# An antibody Fv against a winged helix-turn-helix regulator

The binder covers a surface of helices, short strands and connecting loops on a winged helix-turn-helix transcriptional regulator from Pseudonocardiaceae. This patch offers two arginines, a polar helix face and a turn of small residues.

Target: MSSEAAGLAAYERVAASIRAAVASGELGPGSRLPGNRDLAQQHGVSLPTLQKAVALLQEEGWLVPRASVGVYVSDDPPKDRPAVTLSDLRRAVVELRTAVSVIEERLDRLEGESNG

Starting Fv: VH: QVQLVESGGGVVRPGRSLRLSCAASGFTFEFTIMNWVRQAPGKGLEWVAYIAQSSTYIYYRDSVKGRFTISRDDSKNTLYLQMNSLRTEDTAVYYCARFGWIDIPNGFDINVMDVWGLGTTVTVSS VL: DIVMTQSPLSLSVTPGEPASISCRSSQSLLDEDGENFLDWYLQKPGHSPQLLIYLASERFSGVPDRFSGSGSGTEYTLKISRVEAEDVGVYYCMQVLHDPPTFGQGTKLEIK

Modelled complex:
């Protein structure tokens, strides 16, 4: 394996693999995620890379941290749909447009703050 | 060396606000669950709140919910506790503590409060 | 909230003698994998708390082997086989299975 492939988007690859395991039922709702070092070894990534993937999945609602006990699969994880509908695409586009609008507004404020 | 240093304590009247800070060093703060624990004079330990990585999960003890806000700034490695509407019952030394993980071979991670700060004193009195 | 009840709340011990502290929880601390999520802390006079025992019976790094923990479910015990002067302080059990985490009232250990 080239070092380029090992270093690029590794945390995204791990996150996708875990999402797929949740969606397939391999990791069931409410089940406890294996330890971070064990998972990092299984996926061939560094511990920080694995931790970044887990953080992303928590932000997305796939995983829930529980204080001392560890990290669990959400009881109501985001649904992995069999096909993307036109309605789904429309919603995604609206959300992206809104996000871009917010970014543009913030950028305009920053450019207006620079003396120019 | 792992270190936690609290600041921001003081003497205030009931109904006022204080903001506590906890500066962290020597570990990957952004991936660590952080806690506030308090201890009233001559009394026992009382857990106050914790905040998970990326602020994804936040929990408070009931007696402070709605008045206290835990937050974190991962770019500054700093944990905060905003304490509003303070009461005399909130008088305590406030500790920050991390939930450090322990690997269980062929098993699951667990988290323990393995590192604590020295505490900062909050006194709420008329 | 899970209520943690320690006994005794105060203990005076002659150096070299054993000590035993009990901790009872209002609900089971045993998880689905058979682990008991009960931790023990010592707060020495003038210091912040330090972890002694986790998972009911596992000694944290650097903790002397005269400290041992046992128990399951709702009943837990911390034992000190031979008390030393440095063991003086307040001992707390803490349940960490259920949110929110909760401490016992503390047990003050003194030297006679």
């Amino acid at each position: 394996m080239s070092s380029e492939a090992a270093g690029l988007a590794a945390y995204e690859r791990v996150a996708a693999s875990i999402r797929a395991a949740v969606a397939s039922g391999e990791l069931g709702p409410g089940s406890r995620l294996p330890g971070n070092r064990d998972l990092a070894q299984q996926h061939g990534v560094s511990l920080p890379t694995l931790q970044k993937a887990v953080a992303l999945l928590q932000e997305e609602g796939w995983l829930v941290p529980r204080a001392s006990v560890g990290v669990y699969v959400s009881d109501d994880p985001p649904k992995d749909r069999p096909a993307v509908t036109l309605s789904d695409l429309r919603r995604a586009v609206v959300e992206l447009r809104t996000a871009v609008s917010v970014i543009e507004e913030r950028l305009d404020r920053l450019e207006g703050e620079s003396n120019g | 060396q792992v270190q936690l240093v609290e600041s921001g304590g003081g003497v205030v009247r009931p109904g006022r606000s204080l903001r506590l800070s906890c500066a962290a060093s020597g570990f990957t703060f952004e991936f660590t669950i952080m806690n506030w624990v308090r201890q009233a004079p001559g009394k026992g330990l009382e857990w106050v709140a914790y905040i998970a990585q990326s602020s994804t999960y936040i929990y408070y003890r009931d007696s402070v919910k709605g008045r206290f806000t835990i937050s974190r700034d991962d770019s500054k490695n700093t944990l905060y506790l905003q304490m509003n509407s303070l009461r005399t019952e909130d008088t305590a030394v406030y500790y920050c503590a991390r939930f450090g993980w322990i690997d269980i071979p062929n098993g699951f991670d667990i988290n323990v409060m393995d590192v604590w700060g020295l505490g900062t004193t909050v006194t709420v009195s008329s | 909230d899970i209520v943690m009840t320690q006994s005794p709340l105060s203990l005076s011990v002659t150096p070299g003698e054993p000590a035993s502290i009990s901790c009872r929880s209002s609900q089971s601390l045993l998880d689905e994998d058979g682990e008991n999520f009960l931790d023990w802390y010592l707060q020495k006079p003038g210091h912040s708390p330090q972890l002694l025992i986790y998972l009911a019976s596992e000694r944290f790094s650097g903790v002397p082997d005269r400290f041992s923990g046992s128990g399951s479910g709702t009943e837990y015990t911390l034992k000190i086989s031979r008390v030393e002067a440095e063991d003086v302080g307040v001992y707390y059990c803490m349940q960490v299975l259920h949110d929110p985490p909760t401490f016992g009232q503390g047990t003050k250990l003194e030297i006679k």

Binder residues carry H: or L: for the heavy or light chain, target residues have no prefix, and numbering is sequential along each chain. Nothing here is assayed: all structures and effects on binding are a model's predictions. Each round makes one or two swaps in the baseline, the best design so far.

## Around the A67–V69 turn

Problem: Round 1 swaps Y to L at position H:50, in CDR-H2, where the tyrosine rests against A67. Can leucine do the same job?

Solution: The swap is strongly disfavored by the calculation, so tyrosine stays. The model cannot place this variant reliably, but a shorter, branched side chain may fail to cover A67 as the ring does.

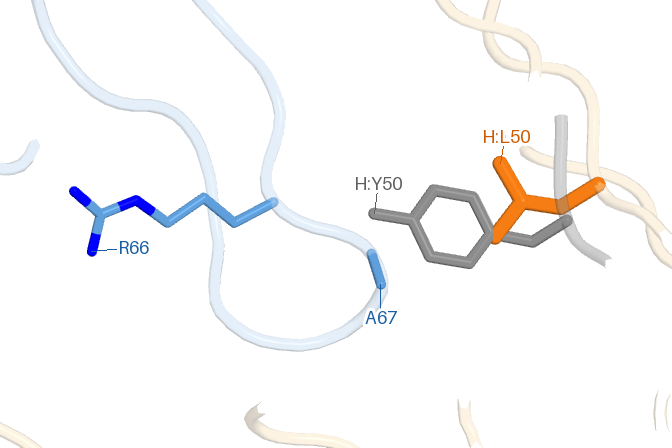
Y to L at position H:50 near R66 and A67, with the old side chain gray, the new one orange and target residues blue. These views use one predicted model apiece and draw its polar contacts as dashes; the text counts only contacts that most of the models share.

Problem: Round 2 swaps P to L at position L:101, in CDR-L3. The proline makes no consistent target contact, so does its identity matter?

Solution: Leucine comes out ahead in the prediction and joins the baseline. It has no consistent contact either, leaving the gain unexplained.

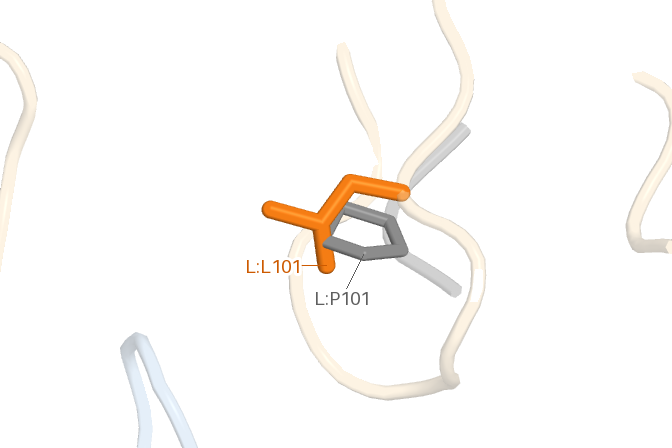
P to L at position L:101, with no target residue close enough to draw.

Problem: In CDR-L1, L:F37 lies against S68 and V69. What happens when round 3 swaps F to L at position L:37?

Solution: The variant is a far poorer predicted binder, and phenylalanine is kept. No dependable complex emerges. Both residues are hydrophobic, so the ring's reach or flat shape probably matters.

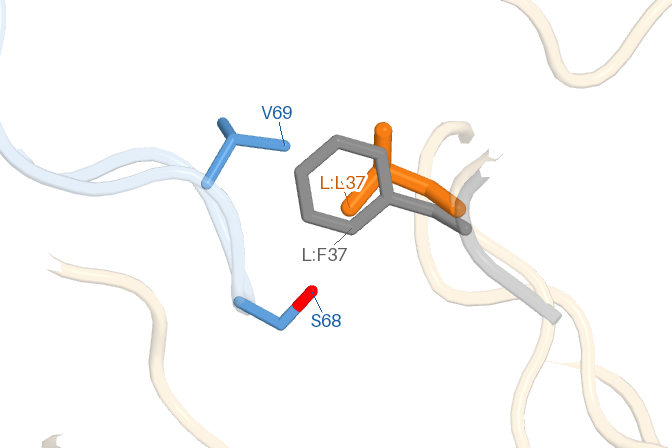
F to L at position L:37, beside S68 and V69.

## CDR-H3 and the R32–R37 stretch

Problem: Round 4 combines D to S at position H:103 with N to F at position H:111. The aspartate forms a salt bridge with R37, while the asparagine hydrogen-bonds to the A67 backbone and, through its own backbone, to S68. How does the pair fare?

Solution: It is computed to be unfavorable and is dropped. Serine holds R37 by a hydrogen bond instead. Phenylalanine keeps the S68 bonds and reaches G70 but loses the A67 bond. Either lost polar interaction could be responsible.

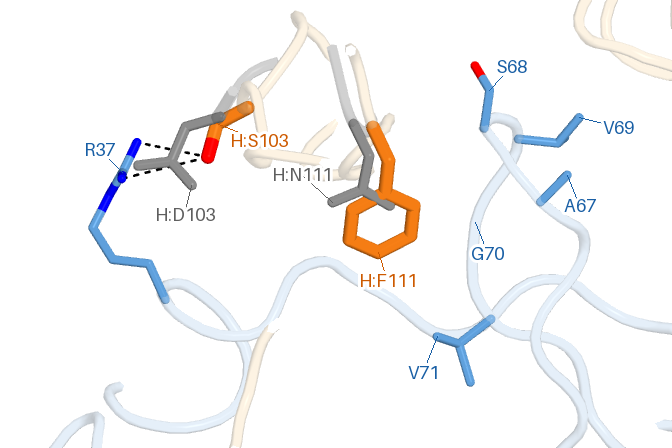
D to S at position H:103 and N to F at position H:111, with R37 and A67 through V71.

Problem: H:F108 leans on R32 and L33. Round 5 swaps F to E at position H:108. Which suits this spot, a ring or a negative charge?

Solution: The glutamate variant is predicted to bind more weakly, so the ring remains. Glutamate gains a salt bridge to R32 but leaves L33, suggesting that the charge pair does not repay the lost packing.

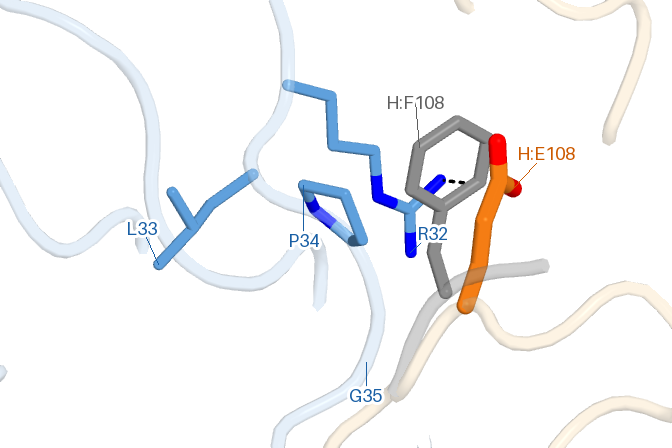
F to E at position H:108, beside R32 through G35.

Problem: Round 6 swaps W to Q at position H:101, where tryptophan presses on R37 and L47. What does a smaller, polar residue do?

Solution: It is favored by the calculation and carried forward. Glutamine only brushes N36 and Q51, while H:Y57 gains a hydrogen bond to the L63 backbone. Removing bulk may let the binder settle differently.

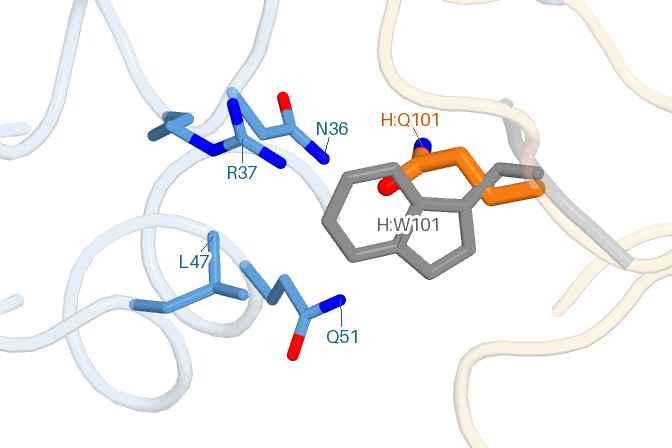
W to Q at position H:101, among N36, R37, L47 and Q51.

Problem: H:F108 now covers R32, L33 and P34. What follows from round 7, F to A at position H:108?

Solution: Alanine comes out behind in the prediction and is discarded. It touches only R32, and the H:D109 backbone loses its bond to that arginine. As with glutamate, the likely cost is reduced coverage of this loop.

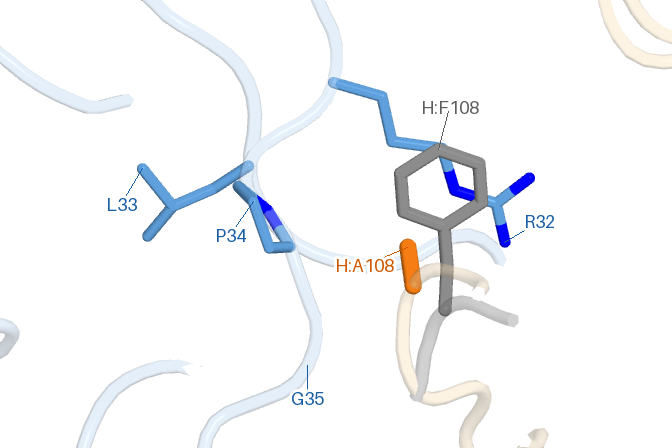
F to A at position H:108, beside R32 through G35.

## The light-chain side

Problem: L:D31 forms a salt bridge with R32. Round 8 swaps D to H at position L:31. How does a mostly neutral ring compare?

Solution: This is a better predicted binder and becomes the baseline. Histidine lies against R32 and hydrogen-bonds to Y72, L:E35 picks up a salt bridge to R32, and L:L101 reaches A67. These gains apparently outweigh the contacts L:E32 loses with R66 and Y72.

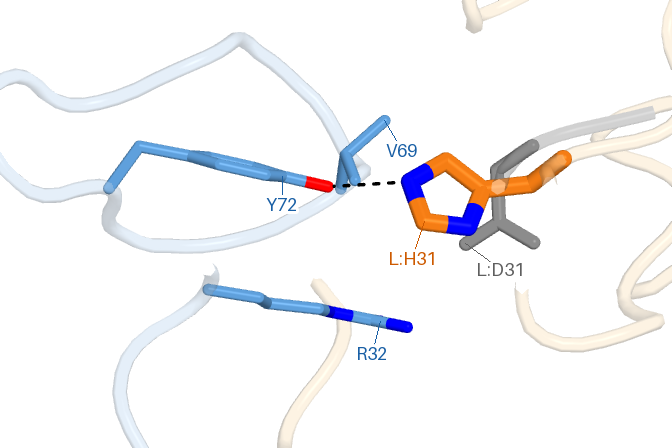
D to H at position L:31 near R32, V69 and Y72, with the old binder laid onto the new pose.

Problem: Round 9 pairs I to L at position H:110 with V to I at position L:96. The isoleucine grazes R32 and S68, and the valine sits against S68. Do such similar replacements register?

Solution: The pair is predicted to bind much more weakly, and neither swap is kept. There is no trustworthy structure to inspect. Crowding near S68 is plausible, but either swap could be the cause.

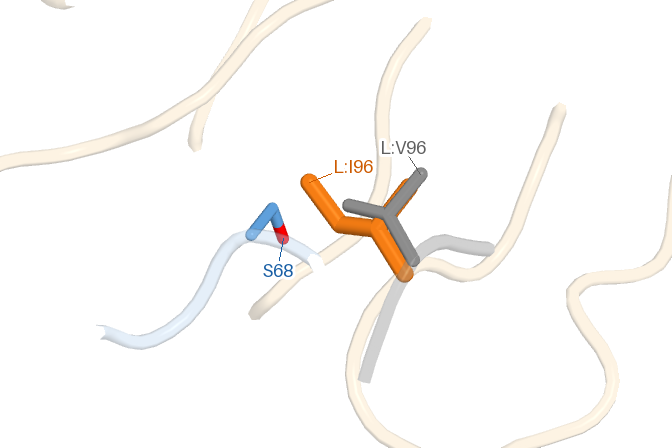
V to I at position L:96, beside S68.

## The heavy-chain loops, from helix face to turn

Problem: Round 10 makes T to K at position H:56 and F to Y at position H:108. Threonine hydrogen-bonds to Q58 and touches E59 and S87, while phenylalanine spans R32 to P34. What is the net effect?

Solution: The combination is computed to be favorable, and both swaps enter the baseline. Tyrosine preserves the ring's contacts, lysine only skims Q58 through G61, and H:S54 gains contact with Q58. Lysine's charge may suit the acidic E59 and E60, though neither swap is tested alone.

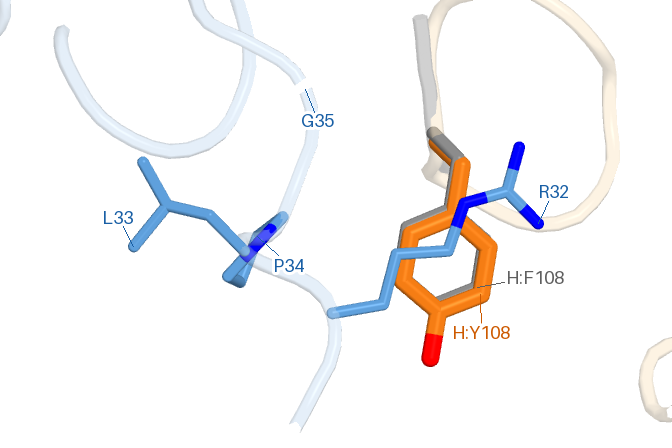
F to Y at position H:108, beside R32 through G35.

Problem: Round 11 tries Q to Y at position H:53 and D to N at position H:109. Glutamine scarcely reaches A55 and Q58; aspartate rests on G35 and bonds to the N36 backbone. Which way does this go?

Solution: The design is disfavored by the calculation, so the baseline holds. Tyrosine now lies against A55 and Q58, and asparagine keeps the aspartate's contacts. H:S54 loses contact with Q58, but the contacts offer no clear explanation.

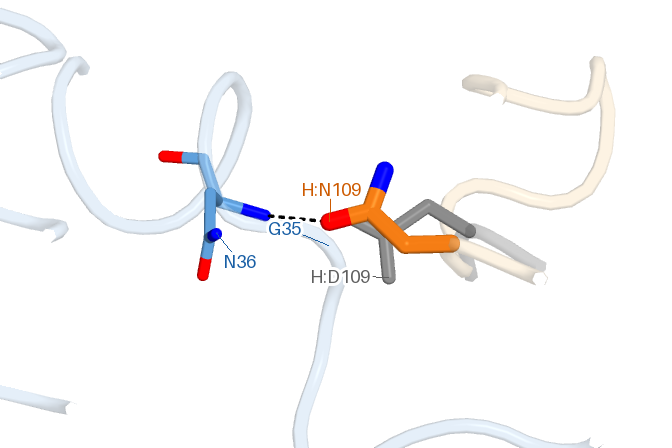
D to N at position H:109, beside G35 and N36.

Problem: Round 12 couples N to F at position H:111 with L to N at position L:101. The original asparagine bonds to A67 and S68, and the leucine touches A67. Can polar and hydrophobic trade places?

Solution: The trade gives a poorer predicted binder and is set aside. Phenylalanine contacts A67, S68 and G70 but again lacks the A67 hydrogen bond, while L:N101 hardly meets the turn. Both changes may loosen the hold on A67.

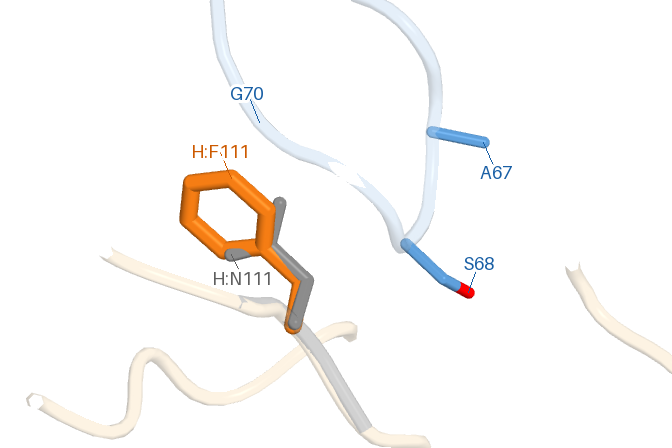
N to F at position H:111, with A67, S68 and G70.

Problem: Round 13 swaps N to P at position H:111 alone. What does a rigid residue do where asparagine bonds to A67 and S68?

Solution: Proline comes out far behind in the prediction, and asparagine stays. It touches A67 through V69, but this position's hydrogen bonds vanish. Proline has neither a backbone NH nor a side-chain amide, a loss that new bonds elsewhere seemingly cannot offset.

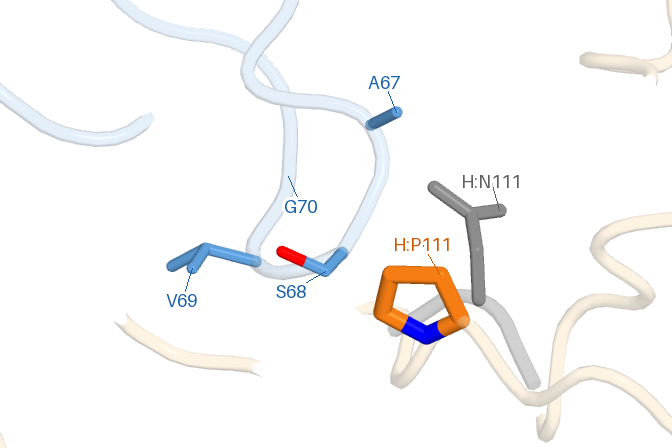
N to P at position H:111, beside A67 through G70.

Problem: Round 14 makes Q to T at position H:53 and K to S at position H:56. Both old residues only graze the helix around Q58. How do short hydroxyl side chains compare?

Solution: Together they are computed to be unfavorable, and neither is retained. Each hydrogen-bonds to Q58, but H:S54 and H:Y57 lose their packing there, and H:Y57 loses its L63 bond. The new bonds may displace more useful contacts, or lysine's charge may be missed.

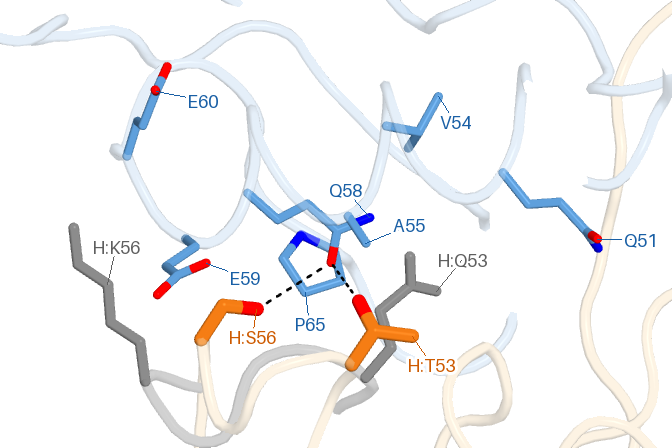
Q to T at position H:53 and K to S at position H:56, near A55, Q58, E59 and E60.

Problem: In CDR-H1, H:F31 lies across Q51, K52 and A55. Round 15 swaps F to K at position H:31. Does lysine suit this largely polar face?

Solution: The variant is predicted to bind more weakly, so phenylalanine remains. Lysine contacts only Q51. It probably covers the helix less well and may be repelled by K52.

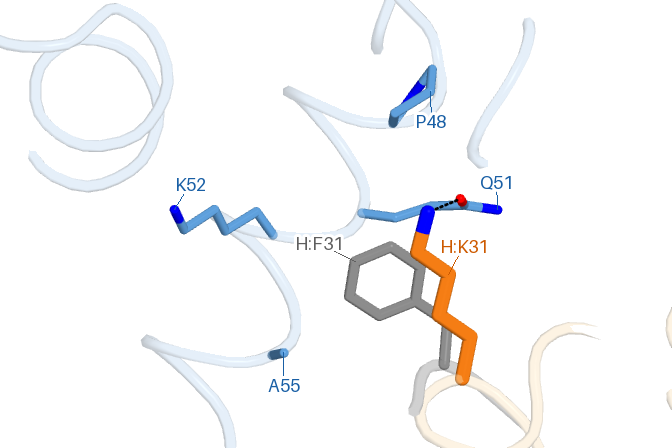
F to K at position H:31, with P48, Q51, K52 and A55.

## The whole interface

The best design is the baseline from round 10, predicted to bind much more tightly than the start. It carries H:K56, H:Q101, H:Y108, L:H31 and L:L101.

Final Fv: VH: QVQLVESGGGVVRPGRSLRLSCAASGFTFEFTIMNWVRQAPGKGLEWVAYIAQSSKYIYYRDSVKGRFTISRDDSKNTLYLQMNSLRTEDTAVYYCARFGQIDIPNGYDINVMDVWGLGTTVTVSS VL: DIVMTQSPLSLSVTPGEPASISCRSSQSLLHEDGENFLDWYLQKPGHSPQLLIYLASERFSGVPDRFSGSGSGTEYTLKISRVEAEDVGVYYCMQVLHDPLTFGQGTKLEIK

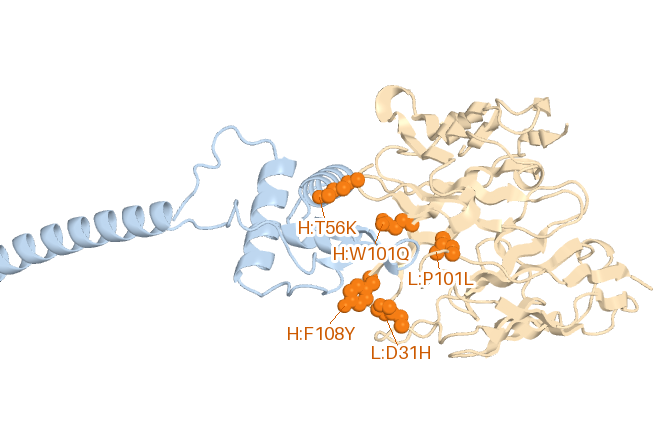
The final complex, with the target pale blue, the binder pale orange and side chains that differ from the start as orange spheres.

At the A67–V69 turn, the predictions favor aromatic rings at H:50 and L:37, a hydrogen-bonding asparagine at H:111 and leucine at L:101. Around R32, they favor an aromatic at H:108 and histidine at L:31, with L:D33 and L:E35 supplying salt bridges. On the helix side, they favor phenylalanine at H:31 and designs in which H:Y57 bonds to the L63 backbone. Glutamine is preferred to tryptophan at H:101. Support for H:K56, H:D103 and H:D109 comes only from paired swaps.

The calculations argue against replacing the rings at H:31, H:50, H:108 or L:37 with nonaromatic side chains, putting proline at H:111, or reshaping H:I110 and L:V96 together. A new salt bridge or hydrogen bond is not reliably favored when it costs existing packing.